# Redesigning a minibinder against a YbjN domain-containing protein

The target is a YbjN domain-containing protein from *Canibacter zhoujuaniae*.

Target sequence: MRESSPANPDAPEPLQQQVTVVTLGRLIKLFDSYEWHYELDEEGYIKGLWNNYLHYFHLDEGTSNILQITAFARESVDPARRDELEAFIDDWHRERHWPKLIYEDTEDGDLLLRALFAHDFHAGATDAQLDLLVNCALTTIAYALDAAAEQFSTPDTVLPERDY

Starting binder, the first working design: MPYESFFGEQKAKVLQQFIDQDNMELAVPFIQQFSGSDEPAAYMLESVLEHMDLTEEQREYLEEQLEEIKSR

Predicted complex (target, then binder):
Amino acid sequence: MRESSPANPDAPEPLQQQVTVVTLGRLIKLFDSYEWHYELDEEGYIKGLWNNYLHYFHLDEGTSNILQITAFARESVDPARRDELEAFIDDWHRERHWPKLIYEDTEDGDLLLRALFAHDFHAGATDAQLDLLVNCALTTIAYALDAAAEQFSTPDTVLPERDY
Amino acid sequence: MPYESFFGEQKAKVLQQFIDQDNMELAVPFIQQFSGSDEPAAYMLESVLEHMDLTEEQREYLEEQLEEIKSR
Repeated sequence: MRESSPANPDAPEPLQQQVTVVTLGRLIKLFDSYEWHYELDEEGYIKGLWNNYLHYFHLDEGTSNILQITAFARESVDPARRDELEAFIDDWHRERHWPKLIYEDTEDGDLLLRALFAHDFHAGATDAQLDLLVNCALTTIAYALDAAAEQFSTPDTVLPERDY
Repeated sequence: MPYESFFGEQKAKVLQQFIDQDNMELAVPFIQQFSGSDEPAAYMLESVLEHMDLTEEQREYLEEQLEEIKSR
């Protein structure tokens, strides 16, 4: 009499099992696995649109191995609202872990909000750790920039008053 | 999944990755920054405790965090 044996699979194929050096190639492989659209320059900057926000990724490969992600609000803020924008940024940093927020004065005198996310990969990462970090960055950046857009955007449907 | 109705599909996916990697010290800040205040954050933690597969240690950690939020 023969007992049926349970399947004896090896562990699932472990794409994320090893902690290895994070390289530009591993980052690009991750982006390609999602079929994300991006442009890569000769200095290793990757740019693209995520959640309709412009992002730049830069890996300081072979030196600090810090991955830096910068993203930009779609619309600038009227400089008359500078104090409100600064309070938004301060409250954000007080209450939330990601991302960092800063603003810049543009040449037109408007205020442009930026989100910054950085991670130190000096110890390397598994594929799963790299995947998590990138998706955490994209998700938290989108939330911050959406929150700012909700608070600071001028509604497109606001019509000027008519003098008749 | 029930927690997706409270948290959104993409956010739930990222939260699952934190849990799967046992990165609980960052999972809680991740939950909290989408909740906006203590009462919604406590509600989300209760939902995670009810619906997700957690180790004993992960469950204990989240229960401690929930009690901290409720005591504020």

The structures here, and the direction of every change in binding, came from computation; no measurement has confirmed them.

## Gln10Asn + Leu26Phe + Phe34Tyr

This mutant combined three changes. On the binder's first helix, Gln10 only grazed the target's Asn135 and Thr139. On the second helix, Leu26 rested against the target's His97 and Trp98, and Phe34 lay against Thr139 and Tyr143. The mutant was expected to be a much weaker binder, so the working design stayed as it was. The model did not settle on a dependable placement, leaving no new contacts to read, and with three changes made together none can be singled out.

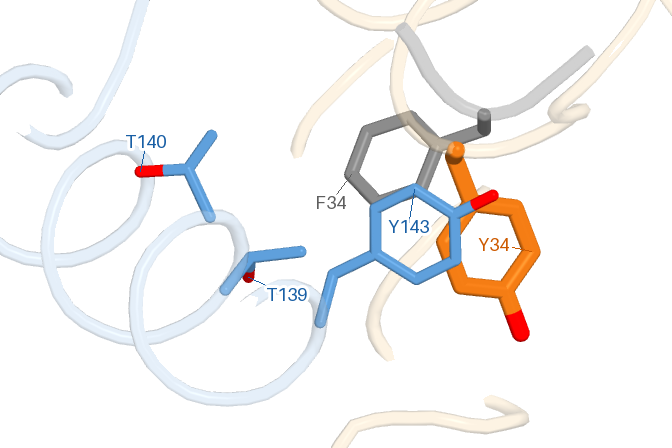
Close-up of Phe34Tyr near the target's Thr139, Thr140 and Tyr143, with the old side chain gray, the new one orange and the target blue. Throughout, dashed lines are the polar contacts of just the one model drawn; some don't hold up in repeat predictions, and the text doesn't count them.

## Phe18Met + Gln21Ile + Phe34Val

Phe18, on helix 1, sat against the target's Leu132 and Cys136. One turn further along, Gln21 touched Ala128 and Leu132, and its side chain hydrogen-bonded to the backbone of Ala128. Phe34 was again the helix 2 residue against Thr139 and Tyr143. A much weaker binder was the prediction, and none of the three changes was kept. The modelled placement was again unreliable. Isoleucine cannot replace glutamine's side-chain hydrogen bond, which may have contributed, but this mutant does not separate the three effects.

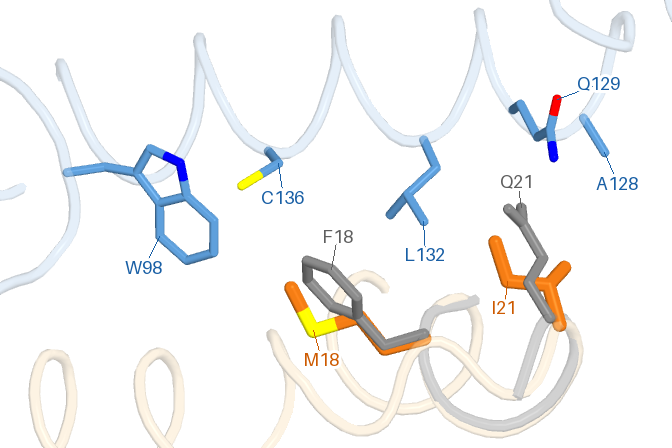
Close-up of Phe18Met and Gln21Ile, with the mutant laid onto the earlier design's pose, near the target's Trp98, Ala128, Gln129, Leu132 and Cys136.

## Phe7Lys

Phe7, near the start of helix 1, had no lasting contact with the target. Replacing it with lysine gave a mutant expected to be a stronger binder, and Lys7 was carried forward. The lysine made no steady contact either, although the binder's neighboring Phe6 now met the target's Leu138. The contacts do not explain the gain directly; one possibility is that a positive charge suits a spot near the target's acidic Asp146.

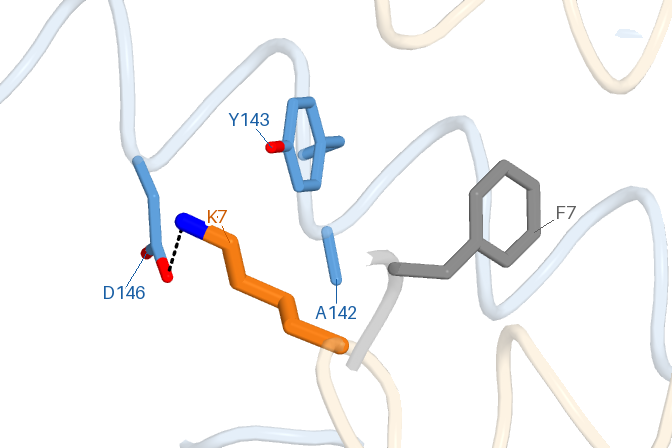
Close-up of Phe7Lys, with the old binder laid onto the new pose, near the target's Ala142, Tyr143 and Asp146.

## Gln33Ala

Gln33, on helix 2, was busy. Its side chain hydrogen-bonded to the backbone of the target's His97 and Trp98, its own backbone hydrogen-bonded to Arg96, and it also lay against Arg96, Trp98 and Thr140. The alanine mutant was predicted to bind far more weakly than the working design, which therefore kept Gln33. No trustworthy placement emerged. A likely reason is that alanine has no polar group with which to replace the side-chain hydrogen bonds.

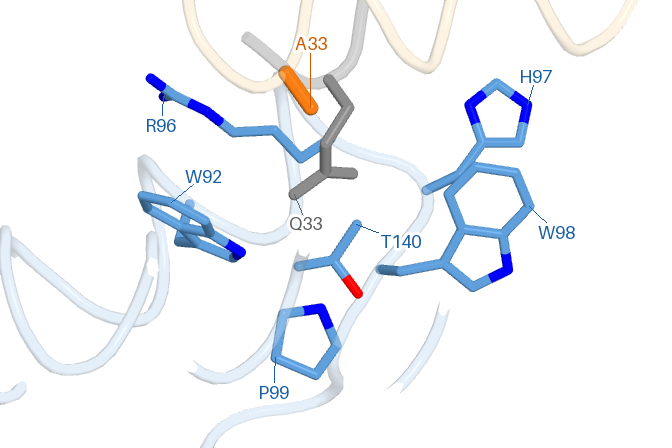
Close-up of Gln33Ala near the target's Trp92, Arg96, His97, Trp98, Pro99 and Thr140.

## Phe18Tyr

Here Phe18, the helix 1 residue against Leu132 and Cys136, was changed alone. Tyrosine keeps the aromatic ring and adds a hydroxyl group. Even so, this mutant was expected to be a much weaker binder, and Phe18 remained. The model offered no reliable new contacts. The added polar group may have been poorly suited to a nonpolar contact.

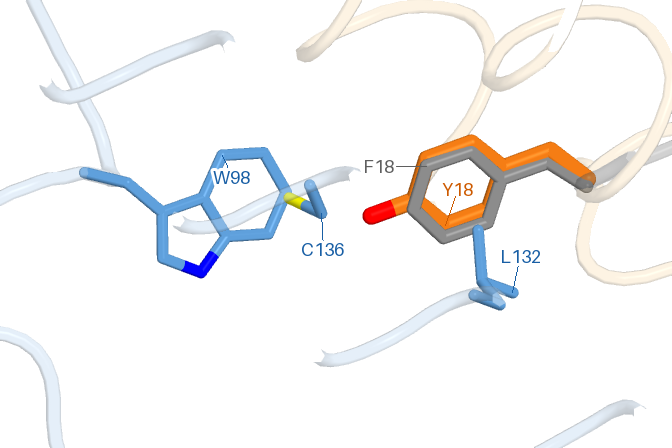
Close-up of Phe18Tyr near the target's Trp98, Leu132 and Cys136.

## Met1Phe + Glu4Lys + Phe34Tyr

Two of these changes fell in the binder's N-terminal loop, where Met1 touched the target's Gly48 and Leu49 and Glu4 came only lightly near Asn51. The third was at Phe34, against Thr139 and Tyr143. The mutant was expected to be a weaker binder, and the working design was unchanged. Phe1 and Lys4 made no steady contact. Tyr34 kept Tyr143 and gained a side-chain hydrogen bond to the backbone of Thr140, while Phe6 lost Leu138. The lost contacts may have outweighed the new bond, but the blame cannot be divided among the changes.

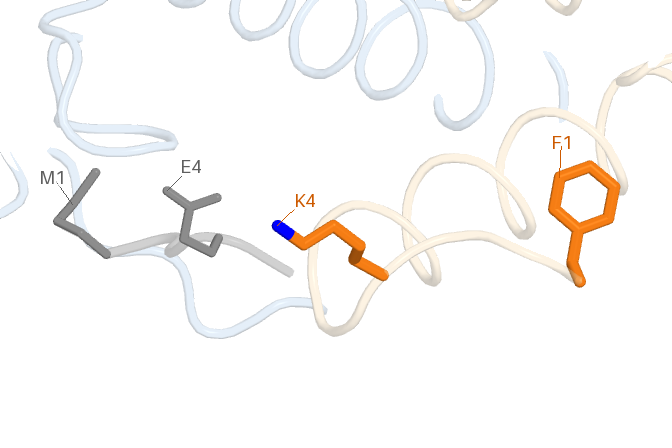
Close-up of Met1Phe and Glu4Lys, with the old binder laid onto the new pose and no target residue close enough to be drawn.

## Val14Phe

Val14 faced the target from helix 1, against Asn135 and Cys136. Phenylalanine put a much larger side chain there. The prediction was a much weaker binder, so Val14 stayed. With no dependable placement, the new contacts are unknown; the ring was probably too bulky for the space available.

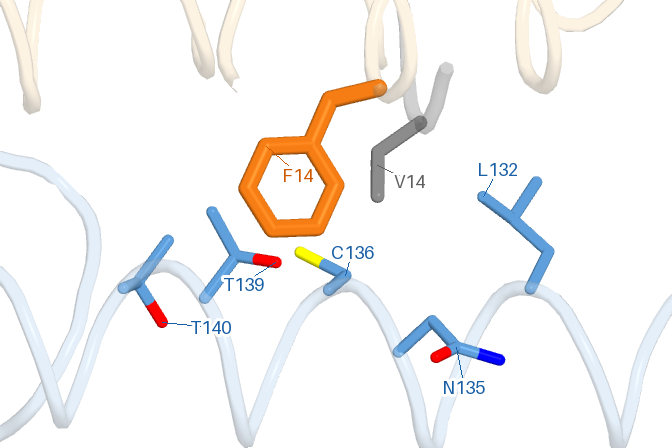
Close-up of Val14Phe, with the mutant laid onto the earlier design's pose, near the target's Leu132, Asn135, Cys136, Thr139 and Thr140.

## Pro29Asn

Pro29, on helix 2, rested against the target's His97. The asparagine mutant was expected to be a much weaker binder and was not adopted. Yet Asn29 appeared to gain contacts: it hydrogen-bonded to His97 and touched both His97 and Trp98. The contacts therefore do not explain the result, and they warn against judging a change by counting interactions.

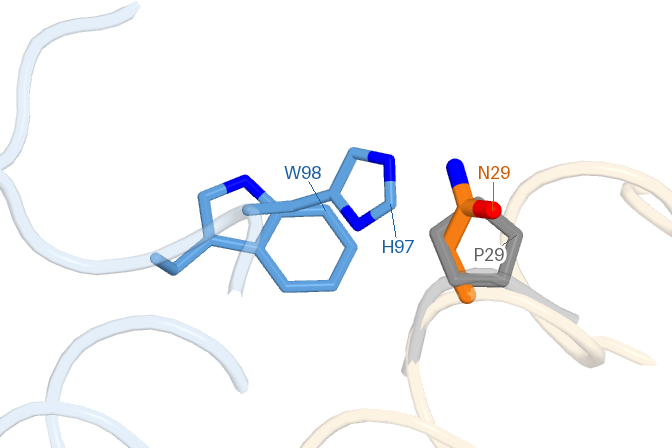
Close-up of Pro29Asn near the target's His97 and Trp98.

## Phe34Val

Phe34, against Thr139 and Tyr143, was now changed by itself to the much smaller valine. This mutant was expected to be a stronger binder, and Val34 joined Lys7 in the working design. Val34 touched only Tyr143, and Gln33 lost its backbone hydrogen bond to Arg96. In exchange, the binder's Lys11 met Tyr143 and its Lys13 met Tyr34 of the target. The smaller side chain may have allowed a better overall fit. The result also suggests that valine here was not what spoiled the earlier triple mutant, although that one was built on a slightly different design.

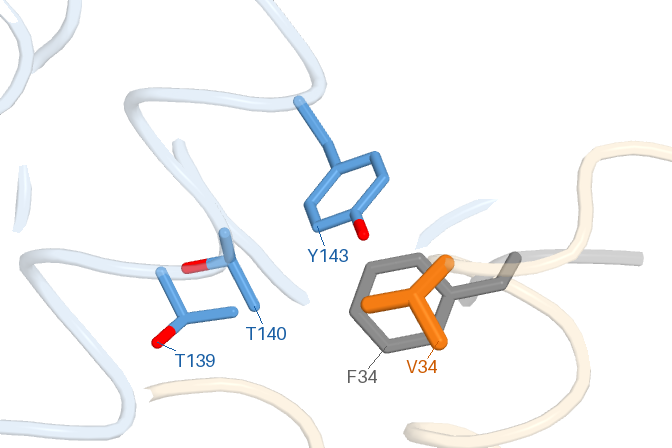
Close-up of Phe34Val near the target's Thr139, Thr140 and Tyr143.

## Val14Leu

At Val14, still against Asn135 and Cys136, leucine was a more modest enlargement than phenylalanine. The mutant was nevertheless expected to be a much weaker binder, and valine was retained. Leu14 touched Asn135 and Thr139 but no longer Cys136, and Lys13 lost the target's Tyr34. The extra bulk probably disturbed a close fit.

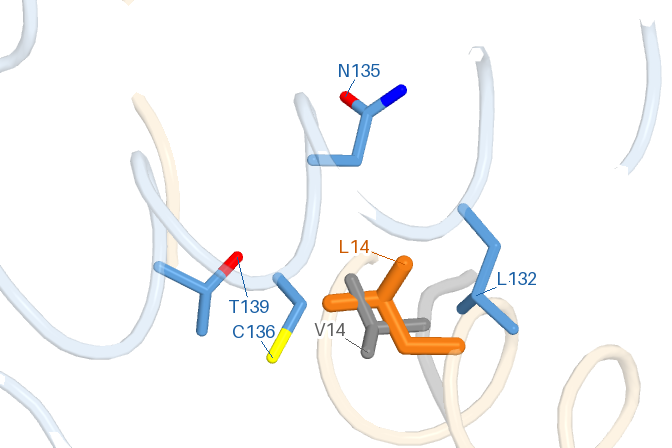
Close-up of Val14Leu near the target's Leu132, Asn135, Cys136 and Thr139.

## Gln10Met

In the current working design, Gln10 hydrogen-bonded to the target's Asn135 and lay against Thr139. Methionine is similar in length but nonpolar. The mutant was predicted to bind about as well as before, so the change was not carried forward. Met10 touched Leu138 and Thr139, while Lys11 lost Tyr143. New nonpolar contact may have roughly offset the lost hydrogen bond.

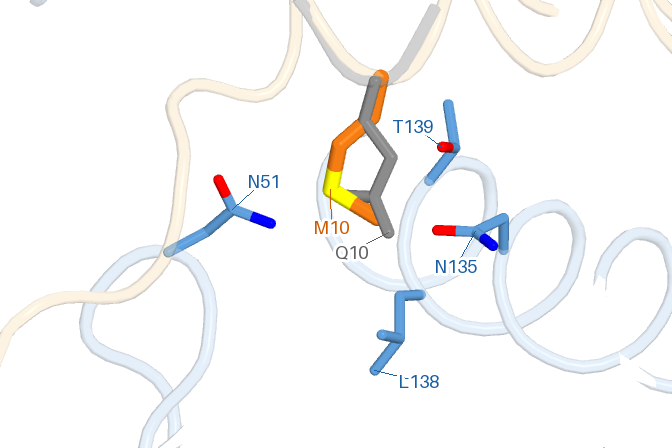
Close-up of Gln10Met near the target's Asn51, Asn135, Leu138 and Thr139.

## Val34Ile

Val34 was in contact with Tyr143, and isoleucine adds a single carbon. This mutant was expected to be a weaker binder, leaving Val34 in place. Ile34 still touched Tyr143, but Lys7 lost contact with the target's Asp146 and Lys11 lost Tyr143. As with phenylalanine, the larger side chain seemed less favorable than valine.

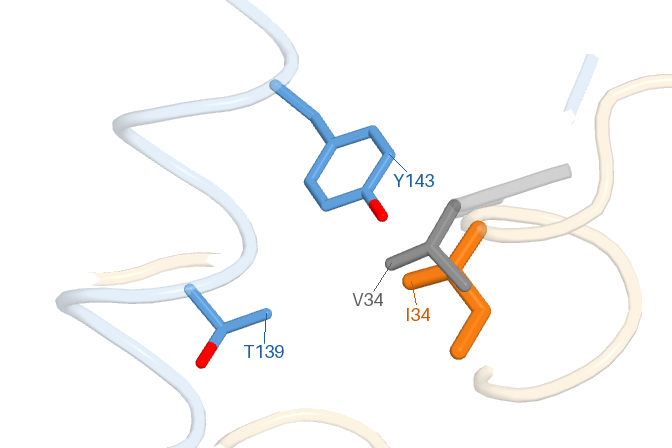
Close-up of Val34Ile near the target's Thr139 and Tyr143.

## Phe18Glu

Phe18 still sat against Leu132 and Cys136 when glutamate replaced it. The mutant was expected to be a much weaker binder, and Phe18 was kept. The model gave no reliable placement. A negative charge is likely to be costly where a nonpolar ring had met leucine and cysteine.

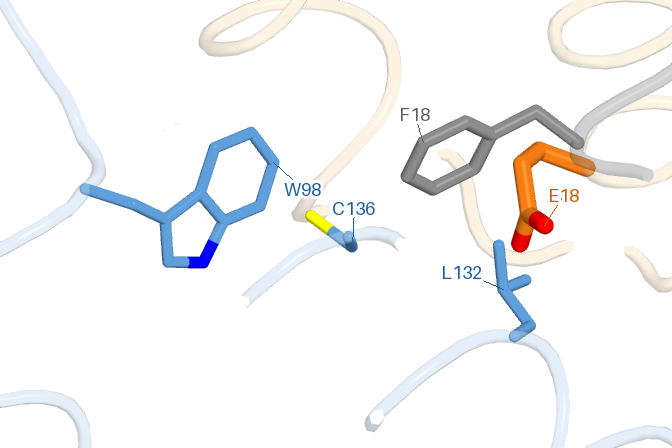
Close-up of Phe18Glu, with the mutant laid onto the earlier design's pose, near the target's Trp98, Leu132 and Cys136.

## Ser5Leu

Ser5, in the N-terminal loop, had no steady target contact. Changing it to leucine left predicted binding essentially level, and serine stayed. Leu5 did reach the target's Asn51, but Lys7 lost Asp146 and Lys11 lost Tyr143. Those losses may have canceled the local gain.

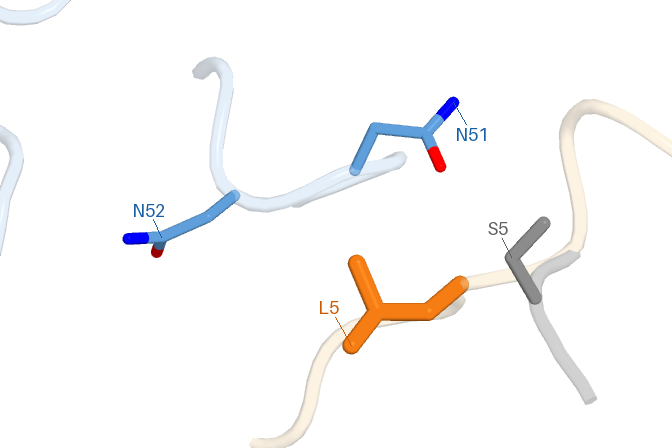
Close-up of Ser5Leu, with the old binder laid onto the new pose, near the target's Asn51 and Asn52.

## Gln10Met + Leu15Ile + Ser35Gly

Gln10 hydrogen-bonded to Asn135 and touched Thr139, whereas Leu15 on helix 1 and Ser35 on helix 2 had no steady target contact. Together, the changes gave a mutant expected to be a stronger binder, and all three were carried forward. Met10 lay against Thr139, Ile15 and Gly35 still made no steady contact, and Lys11 lost Tyr143. The contacts do not explain the gain. Since Gln10Met alone had made no clear difference to this same design, the benefit probably involved Leu15Ile, Ser35Gly or the combination.

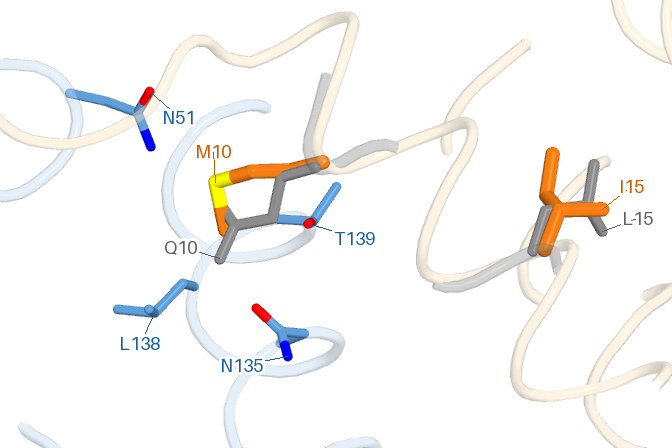
Close-up of Gln10Met and Leu15Ile near the target's Asn51, Asn135, Leu138 and Thr139.

## Val14Ile

Val14 kept its place against Asn135 and Cys136, and isoleucine was the next replacement. The mutant was expected to be a weaker binder, so valine remained. Ile14 touched Asn135 and Thr139 rather than Cys136; Gln21 gained Gln129, while Lys13 lost Tyr34. Even this small increase in size appeared unwelcome.

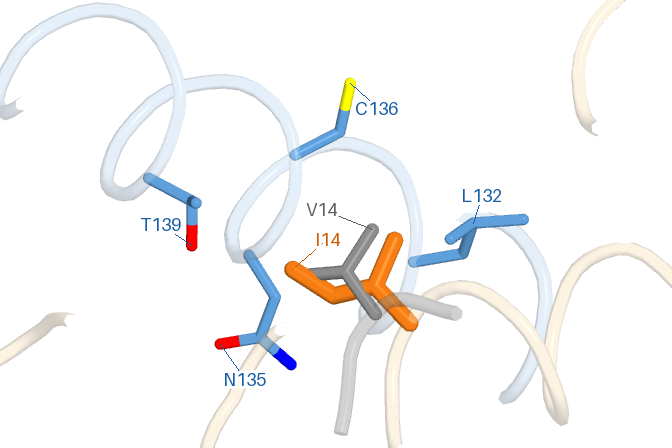
Close-up of Val14Ile near the target's Leu132, Asn135, Cys136 and Thr139.

## Met1Leu

Met1 now lay against the target's Glu39, Lys47, Gly48 and Leu49. Leucine gave no clear change in predicted binding, and methionine was kept. Leu1 touched the same four residues, in keeping with one flexible nonpolar side chain standing in for another.

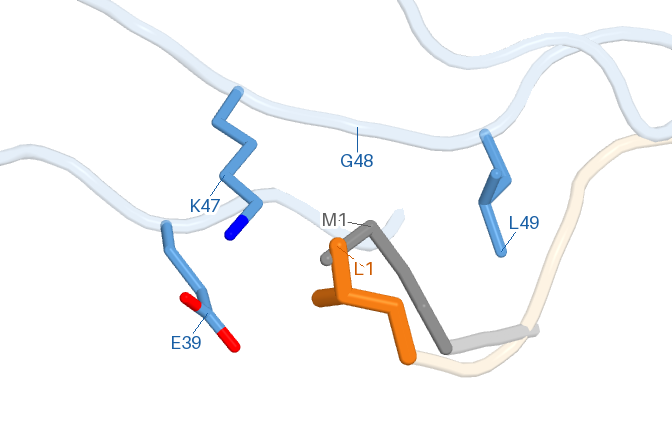
Close-up of Met1Leu near the target's Glu39, Lys47, Gly48 and Leu49.

## Tyr3Asn

Tyr3, in the N-terminal loop, touched the target's Asn52. The asparagine mutant was expected to be a stronger binder, and Asn3 entered the working design. Asn3 lay against Trp36 and Trp50, its side chain hydrogen-bonded to the backbone of His37 and Leu49, and its own backbone also bonded to that of Leu49. Met1 gained His37. A small polar side chain probably suits this stretch of exposed backbone groups.

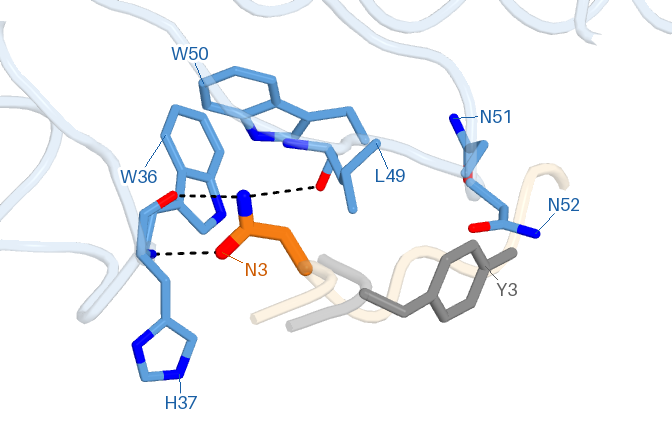
Close-up of Tyr3Asn near the target's Trp36, His37, Leu49, Trp50, Asn51 and Asn52.

## Gln32Glu

Gln32, on helix 2, made no steady contact with the target. Glutamate in its place was predicted to bind about equally well, and the change was not adopted. Glu32 had no steady contact either, though Asn3 now also touched His37. A charge at a position away from the target would be expected to matter little.

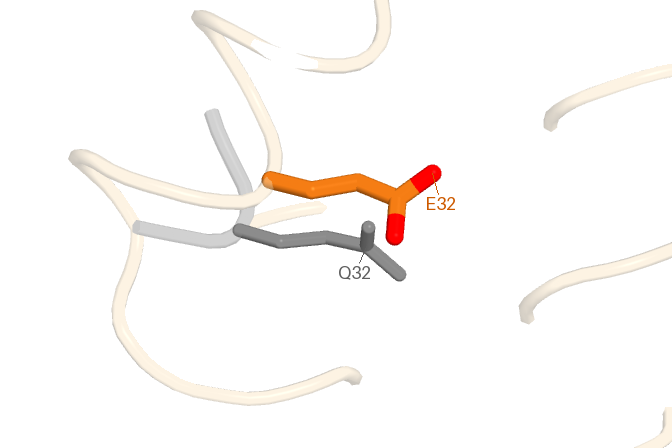
Close-up of Gln32Glu, with no target residue close enough to be drawn.

## The best design

The best design overall was the one reached with Tyr3Asn. It carries Tyr3Asn, Phe7Lys, Gln10Met, Leu15Ile, Phe34Val and Ser35Gly, and is expected to be a much stronger binder than the starting design.

Final binder: MPNESFKGEMKAKVIQQFIDQDNMELAVPFIQQVGGSDEPAAYMLESVLEHMDLTEEQREYLEEQLEEIKSR

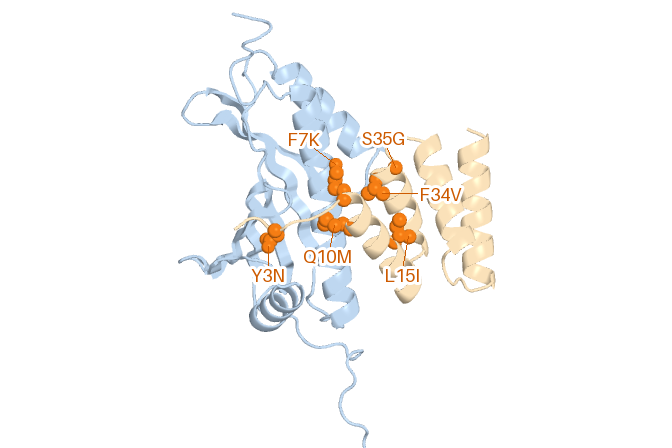
The whole final complex, with the target pale blue, the binder pale orange and the side chains that differ from the start shown as orange spheres.

## What this target wants from a binder

The predictions favor two helices against the target's helical surface, supported by an N-terminal loop. On helix 1, position 18 calls for phenylalanine: tyrosine and glutamate were both predicted to be much worse, and methionine failed within a combination. Position 14 favors valine, since isoleucine, leucine and phenylalanine all fared worse. Gln17 and Gln21 offer polar side chains to Asp131 and the backbone of Ala128, but Gln17 was never varied and Gln21 only alongside other changes.

On helix 2, Gln33 appears to matter for its hydrogen bonds to the backbone of His97 and Trp98. Pro29 is best left alone, even though the contacts do not say why. Valine is favored over phenylalanine and isoleucine at position 34. Phe30 lies against Trp98, Cys136, Thr139 and Thr140, but was never tested.

At the edges, a lysine at position 7 can pair with the acidic Asp146, and asparagine at position 3 suits the backbone around His37 and Leu49. Position 10 tolerates methionine; the benefit seen alongside Leu15Ile and Ser35Gly remains unassigned. Above all, the predictions advise against extra bulk at positions 14 and 34, polar or charged groups at position 18, and the loss of Gln33's side chain.